# Side-chain chemistry at a nanobody interface with a HigB family toxin

A surface that sets hydrophobic strand residues beside arginines and polar loops poses a mixed problem: a binder must cover the nonpolar groups while replacing the hydrogen bonds that their neighbours make with water. Here that surface belongs to a HigB family toxin from a type II toxin-antitoxin system of Marinobacter. All structures and binding outcomes below are computed predictions, not measurements.

Target sequence: MRLVGRERVSSSNIGDPSAQAWLSVWMSEISEAQWSSPCDLLDHYPSAQDQGNGMFLFSIGDRGLYLEVLISFSQKIACILHISESNES

Starting nanobody: EVQLQASGGGLVQPGGSLRLSCAASGITSRINIMSWYRQAPGKQREVVATILRDGGTDYQDSVEGRFTISRDMAKNTVYLQMNSLKPEDTAVYFCNALSFYRGEQDYWGQGTQVTVSS

Computed backbone of the complex, before any changes:
């Protein structure tokens, strides 16, 4: 998939090395992915949360951080919007 | 809904420049992503450049550094500035808009021909 917004990861100031490593792997995998549907995504990332309207949350390890991504499967575009904290909500 | 009107194509010599315009009308506030695509004869349509509502951009490797996507929020218009044009840039160029309001919806403009030939 085409990954837009990689700079939002590098500018997020995440100090946790394990979270940075997870994000690095995630960016590589999404860039190479050929997913045609939400089902294909969830087969690869079973813990991802489909928020509806193309929005997905990916849990960044066990740190209570989430990567918010807008995805078009028809155009094979993944857009990183920002990193948020769930705070167990 | 959303209508897209693409314009600005033409015949240009190698090394020349063109600026494509894609004017959006209708409920444009719901558009999340706008892209330029191109289709050369005998090839599949391919994405050239993409711009997000908040200004993030992405380019195909073969056009990066030569093409610039931009938008005018007041005119609801997206531009593709094409510099240093090459014969391999010859194609029909299409603009596309994506909305994720109540599900994914895409809108296509009519193509505009770009021909780079000496």

In the starting model, the binder's CDR1 lies against target L70 and C79, and CDR2 faces target R2, V4 and R8. CDR3 covers target N53, G54 and much of the stretch from L70 to Q75. Each mutant is made from the running best, initially the starting nanobody, and compared with it.

## The CDR3 and CDR2 loops

Checked in silico, F100H looks like a downgrade. Binder F100, in CDR3, rests against target N53, G54, L70, I71 and S72, whereas the histidine mutant has no reliable bound pose. A smaller, more polar ring probably covers this patch less well.

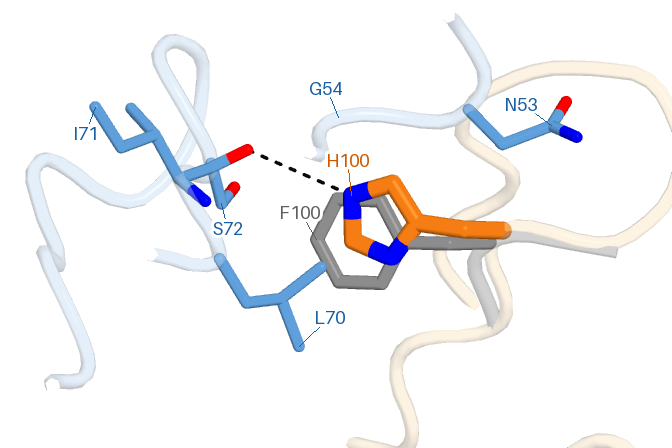
F100H beside target N53, G54, L70, I71 and S72, with the old side chain gray, the new one orange and target residues blue. Here and below, any dashes link polar atoms that lie close in one sampled model; the description keeps to bonds found in a majority of the models.

The predicted annotation for R53P is affinity-reducing. Binder R53, in CDR2, makes no persistent target contact, yet the mutant cannot be placed with confidence. Lost contacts do not explain this; proline may restrict the loop backbone unfavourably.

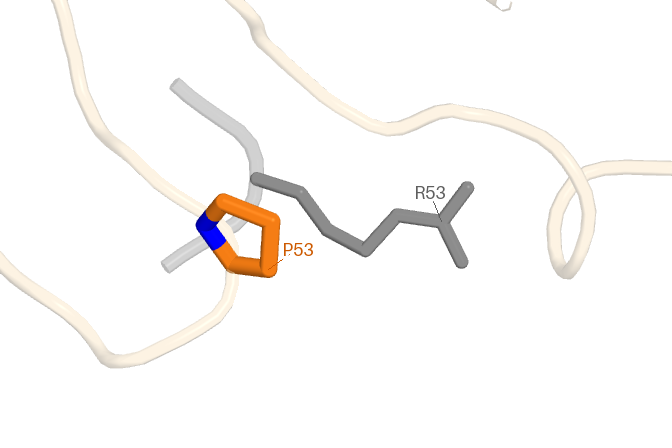
R53P, with no target residue near enough to be drawn.

The computed binding outcome for S35T+F100T+E104N, against the running best, is a large loss. Binder S35, in CDR1, only grazes target I77, but F100 packs broadly and its CDR3 neighbour E104 hydrogen-bonds to target S72 and S74. The mutant's pose is uncertain. Shortening both CDR3 side chains is a plausible cause, although the three effects cannot be separated.

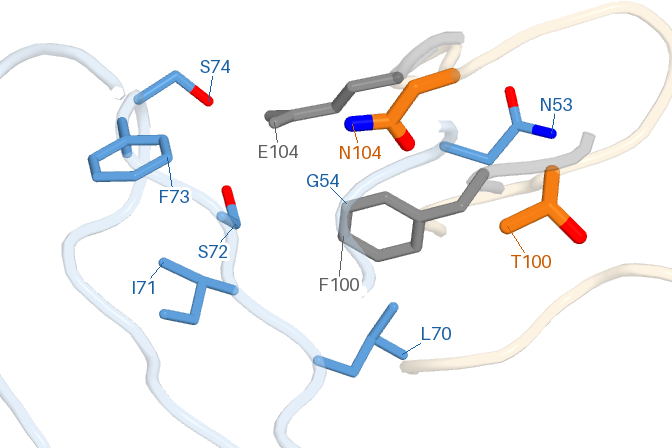
F100T and E104N laid onto the earlier pose, beside target N53, G54 and L70 through S74.

The D58N change seems to do little to predicted binding. In CDR2, binder D58 forms a salt bridge and a backbone hydrogen bond with target R2. Asparagine gives up the R2 contacts, stays against target V4 and bonds to the backbone of target L3, which may compensate. The running best keeps aspartate.

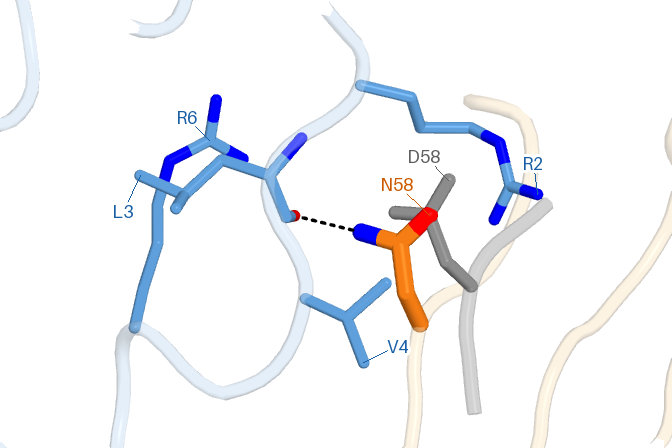
D58N with target R2, L3, V4 and R6.

R102L seems to leave modelled affinity intact. Arginine and leucine at this CDR3 position both merely brush target N53, so the charge appears to contribute little. The mutation is not retained.

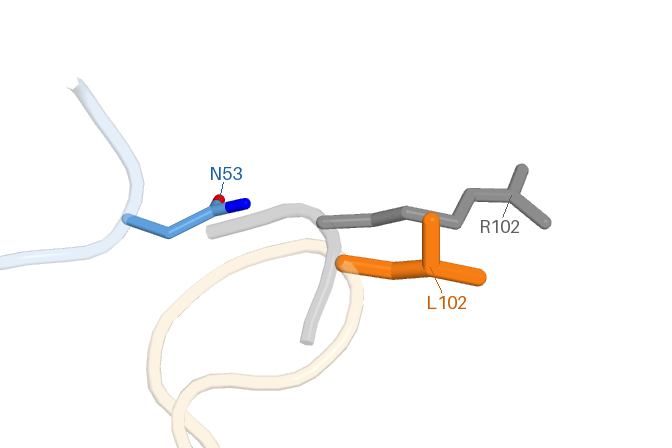
R102L near target N53.

## Around the target's S72–Q75 turn and its neighbouring strands

By computation, E104L looks like a major downgrade. Binder E104 lies against target S72 and hydrogen-bonds to S72 and S74, and no dependable complex emerges with leucine. A hydrocarbon side chain cannot accept these bonds, which likely accounts for the loss.

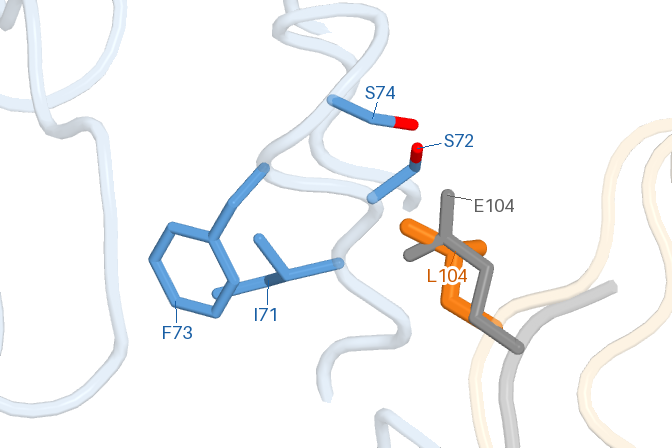
E104L laid onto the earlier pose, beside target I71, S72, F73 and S74.

T50A+G56R+L98Y is annotated as strongly affinity-reducing in the model. In CDR2, binder T50 hydrogen-bonds to target R2 and G56 skims target R8, while L98 in CDR3 leans on target Q75. The mutant has no well-defined pose. A missing hydroxyl, a positive charge near R8 and a bulky ring near Q75 could each contribute.

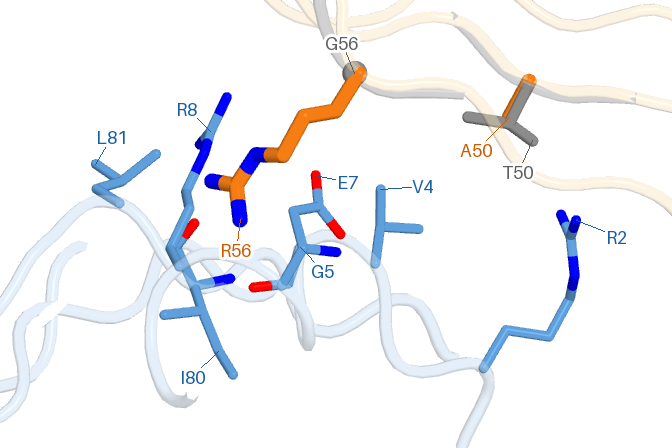
G56R and T50A laid onto the earlier pose, with target residues including R2, V4, E7 and R8.

Relative to the running best, the expected outcome for L98M is a loss. Leucine's contact with target Q75 gives way to an uncertain binding geometry. Methionine is also nonpolar, so its unbranched, more flexible shape may be the drawback.

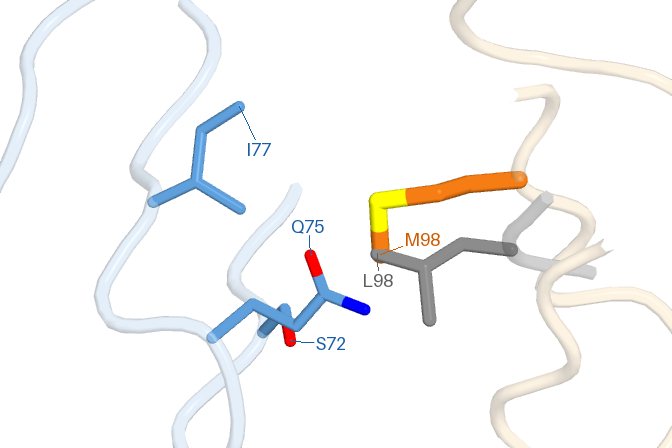
L98M with target S72, Q75 and I77.

The R102S change seems to make no real difference to the prediction and is not kept. Serine, like arginine, makes only glancing contact with target N53. Charged, hydrophobic and small polar residues thus fare alike, as expected of a peripheral position.

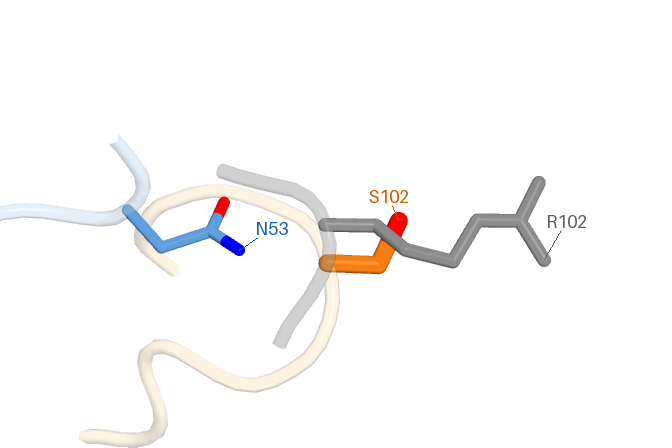
R102S near target N53.

I33F seems to diminish predicted affinity. Binder I33, in CDR1, sits against target C79 on a strand, and the phenylalanine mutant is not placed reliably. The rigid ring may need more room than this spot allows.

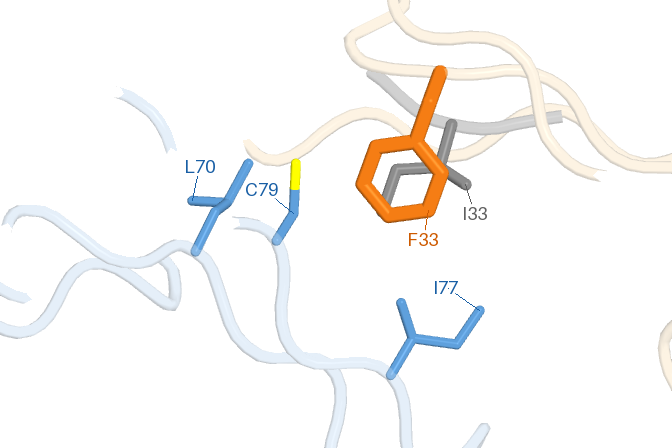
I33F with target L70, I77 and C79.

Checked in silico, L98I looks like an upgrade, and it becomes the running best. Isoleucine keeps the contact with target Q75 and adds target S72. Binder I33 also reaches target L70, and E104 gains hydrogen bonds to the backbone of target F73 and S74, although binder N96 loses its bond to Q75. Branching closer to the backbone may seat CDR3 better than leucine or methionine can.

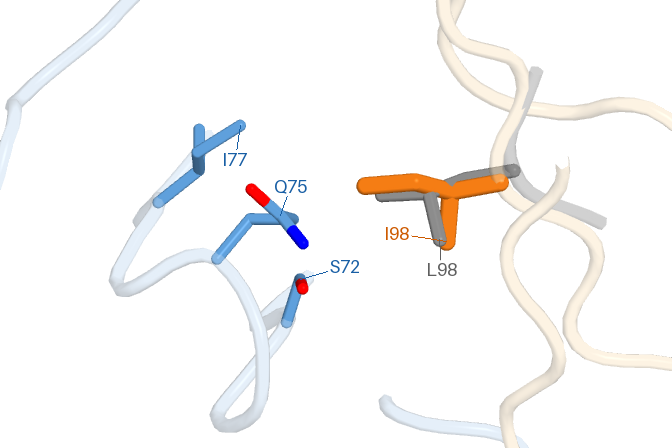
L98I with target S72, Q75 and I77.

The computed annotation for G103L is affinity-reducing. Binder G103, in CDR3, lightly touches target N53, and leucine finds no lasting contact. So small a difference explains little; the loop may need a backbone conformation that favours glycine.

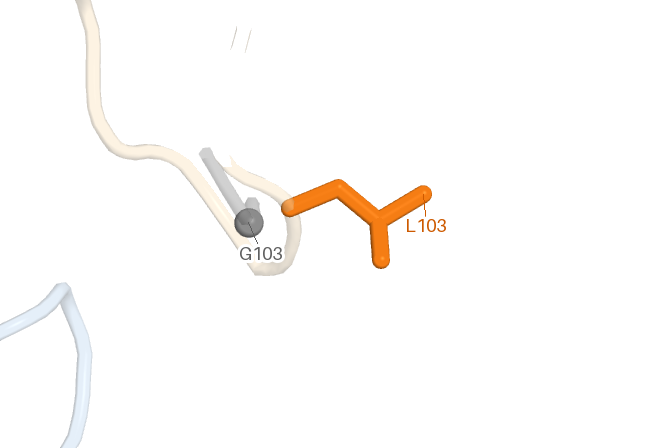
G103L, with no target residue within drawing range.

## CDR2 against the target's N-terminal segment

The predicted binding outcome for D58N, now in the I98 background, is a loss. The salt bridge to target R2 becomes a hydrogen bond, while asparagine contacts target R2 and V4 and again bonds to the target L3 backbone. Neutral contacts apparently fail to replace the charge pair here, though the contacts do not show why the same mutation is tolerated in the starting design.

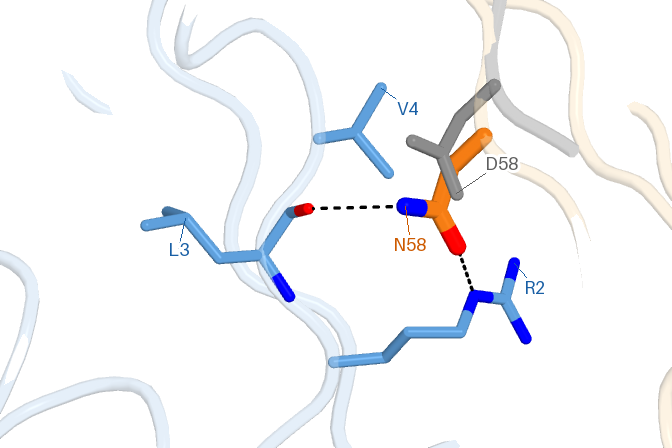
D58N with target R2, L3 and V4.

The G56L change seems to help modelled binding and is carried forward with L98I. Where glycine scarcely reaches target R8, leucine lies against both V4 and R8. This added nonpolar cover appears to outweigh two contacts lost elsewhere, binder I33 with target C79 and binder L52 with target V4.

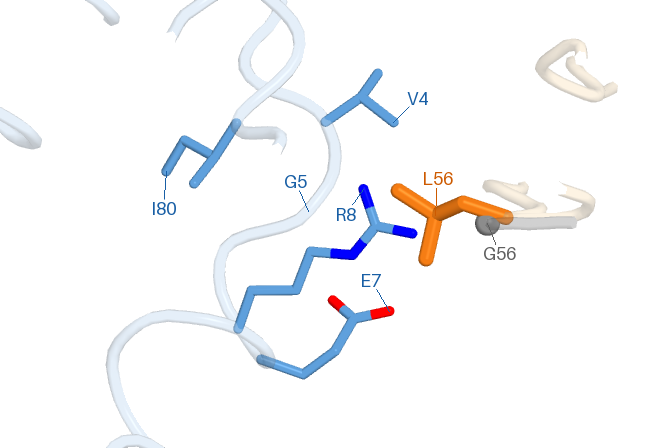
G56L with target V4, G5, E7, R8 and I80.

## The target surface from L70 to C79

I33R+I98L+D106I seems to diminish computed affinity sharply. Beforehand, binder I33 contacts target L70, I98 contacts target S72 and Q75, and D106 in CDR3 hydrogen-bonds to Q75. The mutant yields no trustworthy pose. It reverses the favourable L98I mutation, puts a charge beside a hydrophobic residue and removes a hydrogen-bond acceptor, but the share of each is unknown.

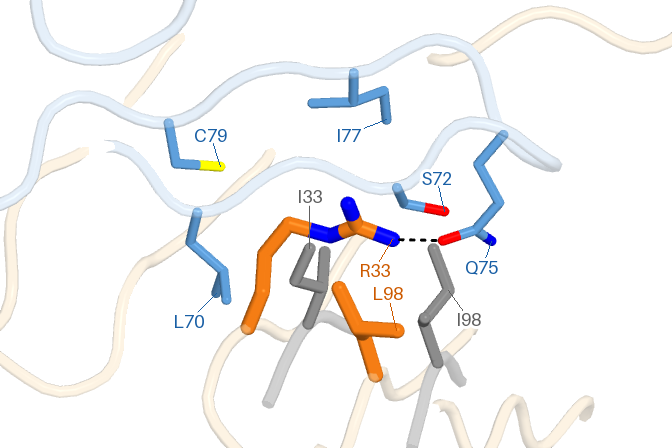
I33R and I98L with target L70, S72, Q75, I77 and C79.

In the model, L52I+R53S+F100Y looks like an upgrade, and all three mutations join the running best. In CDR2, I52 touches target C79 as leucine does, and position 53 still lacks a stable partner. Binder Y100 stays against target N53, G54 and L70 and now hydrogen-bonds to the backbone of target I71 and S72. Packing against target S74 passes from binder E104 to D106. The tyrosine hydroxyl is an attractive explanation, but no mutant isolates it.

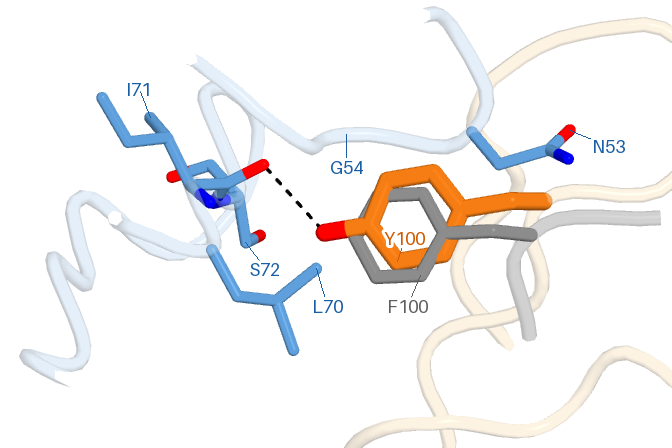
F100Y with target N53, G54, L70, I71 and S72.

I98E carries a predicted annotation of affinity-reducing. Glutamate preserves the packing against target S72 and Q75 and adds hydrogen bonds to target S72 and S74, while binder N32 gains contact with target L70. The cost of burying another carboxylate near binder E104 and D106 may exceed what these bonds return.

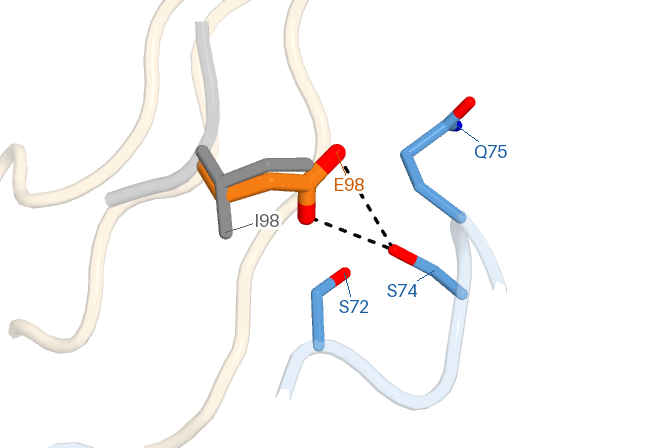
I98E with target S72, S74 and Q75.

Against the running best, the modelled outcome for N96I is a large loss. Both side chains contact target Q75 from the base of CDR3, so the local contact does not explain it. Elsewhere, binder T50 loses its hydrogen bond to target R2, the backbone of binder Y59 gains one, and D106 trades packing against target S74 for a hydrogen bond. These scattered changes suggest that the nanobody sits differently.

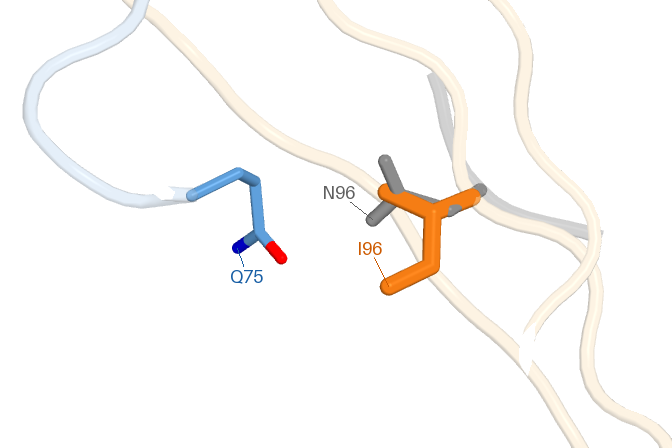
N96I with target Q75.

## The interface as a whole

The best design overall carries L52I+R53S+G56L+L98I+F100Y. It is predicted to bind far better than the starting nanobody, with a confidently modelled interface.

Final sequence: EVQLQASGGGLVQPGGSLRLSCAASGITSRINIMSWYRQAPGKQREVVATIISDGLTDYQDSVEGRFTISRDMAKNTVYLQMNSLKPEDTAVYFCNAISYYRGEQDYWGQGTQVTVSS

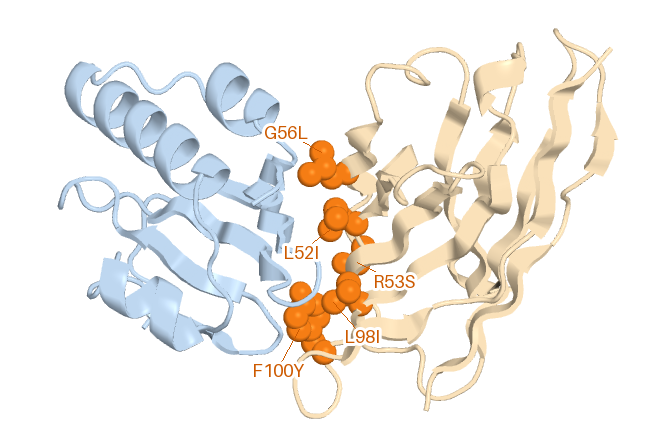
The final complex, with the target pale blue, the binder pale orange and side chains that differ from the start as orange spheres.

The predictions favour a CDR3 that combines close packing with well-placed polar groups. Binder position 100 suits a large aromatic ring over target N53, G54 and L70, with tyrosine in the best design. Isoleucine is preferred at 98, against target S72 and Q75, and glutamate at 104, bonding to target S72 through S74. Binder N96 is best kept, while D106 and framework Y37 supply hydrogen bonds to target Q75.

In CDR2, the favoured arrangement places leucine at 56 over target V4, G5 and R8. Binder D54 and D58 pair with target R8 and R2 respectively, and T50 also bonds to R2. Binder I33 and I52 give aliphatic cover to target L70 and C79, whereas position 102 tolerates varied chemistry.

The predictions disfavour phenylalanine at binder position 33, proline at 53, methionine or glutamate at 98, histidine at 100 and leucine at 103, and neutralising D58 brings no benefit. Among single mutations, they weigh most heavily against aliphatic replacements for the polar N96 and E104.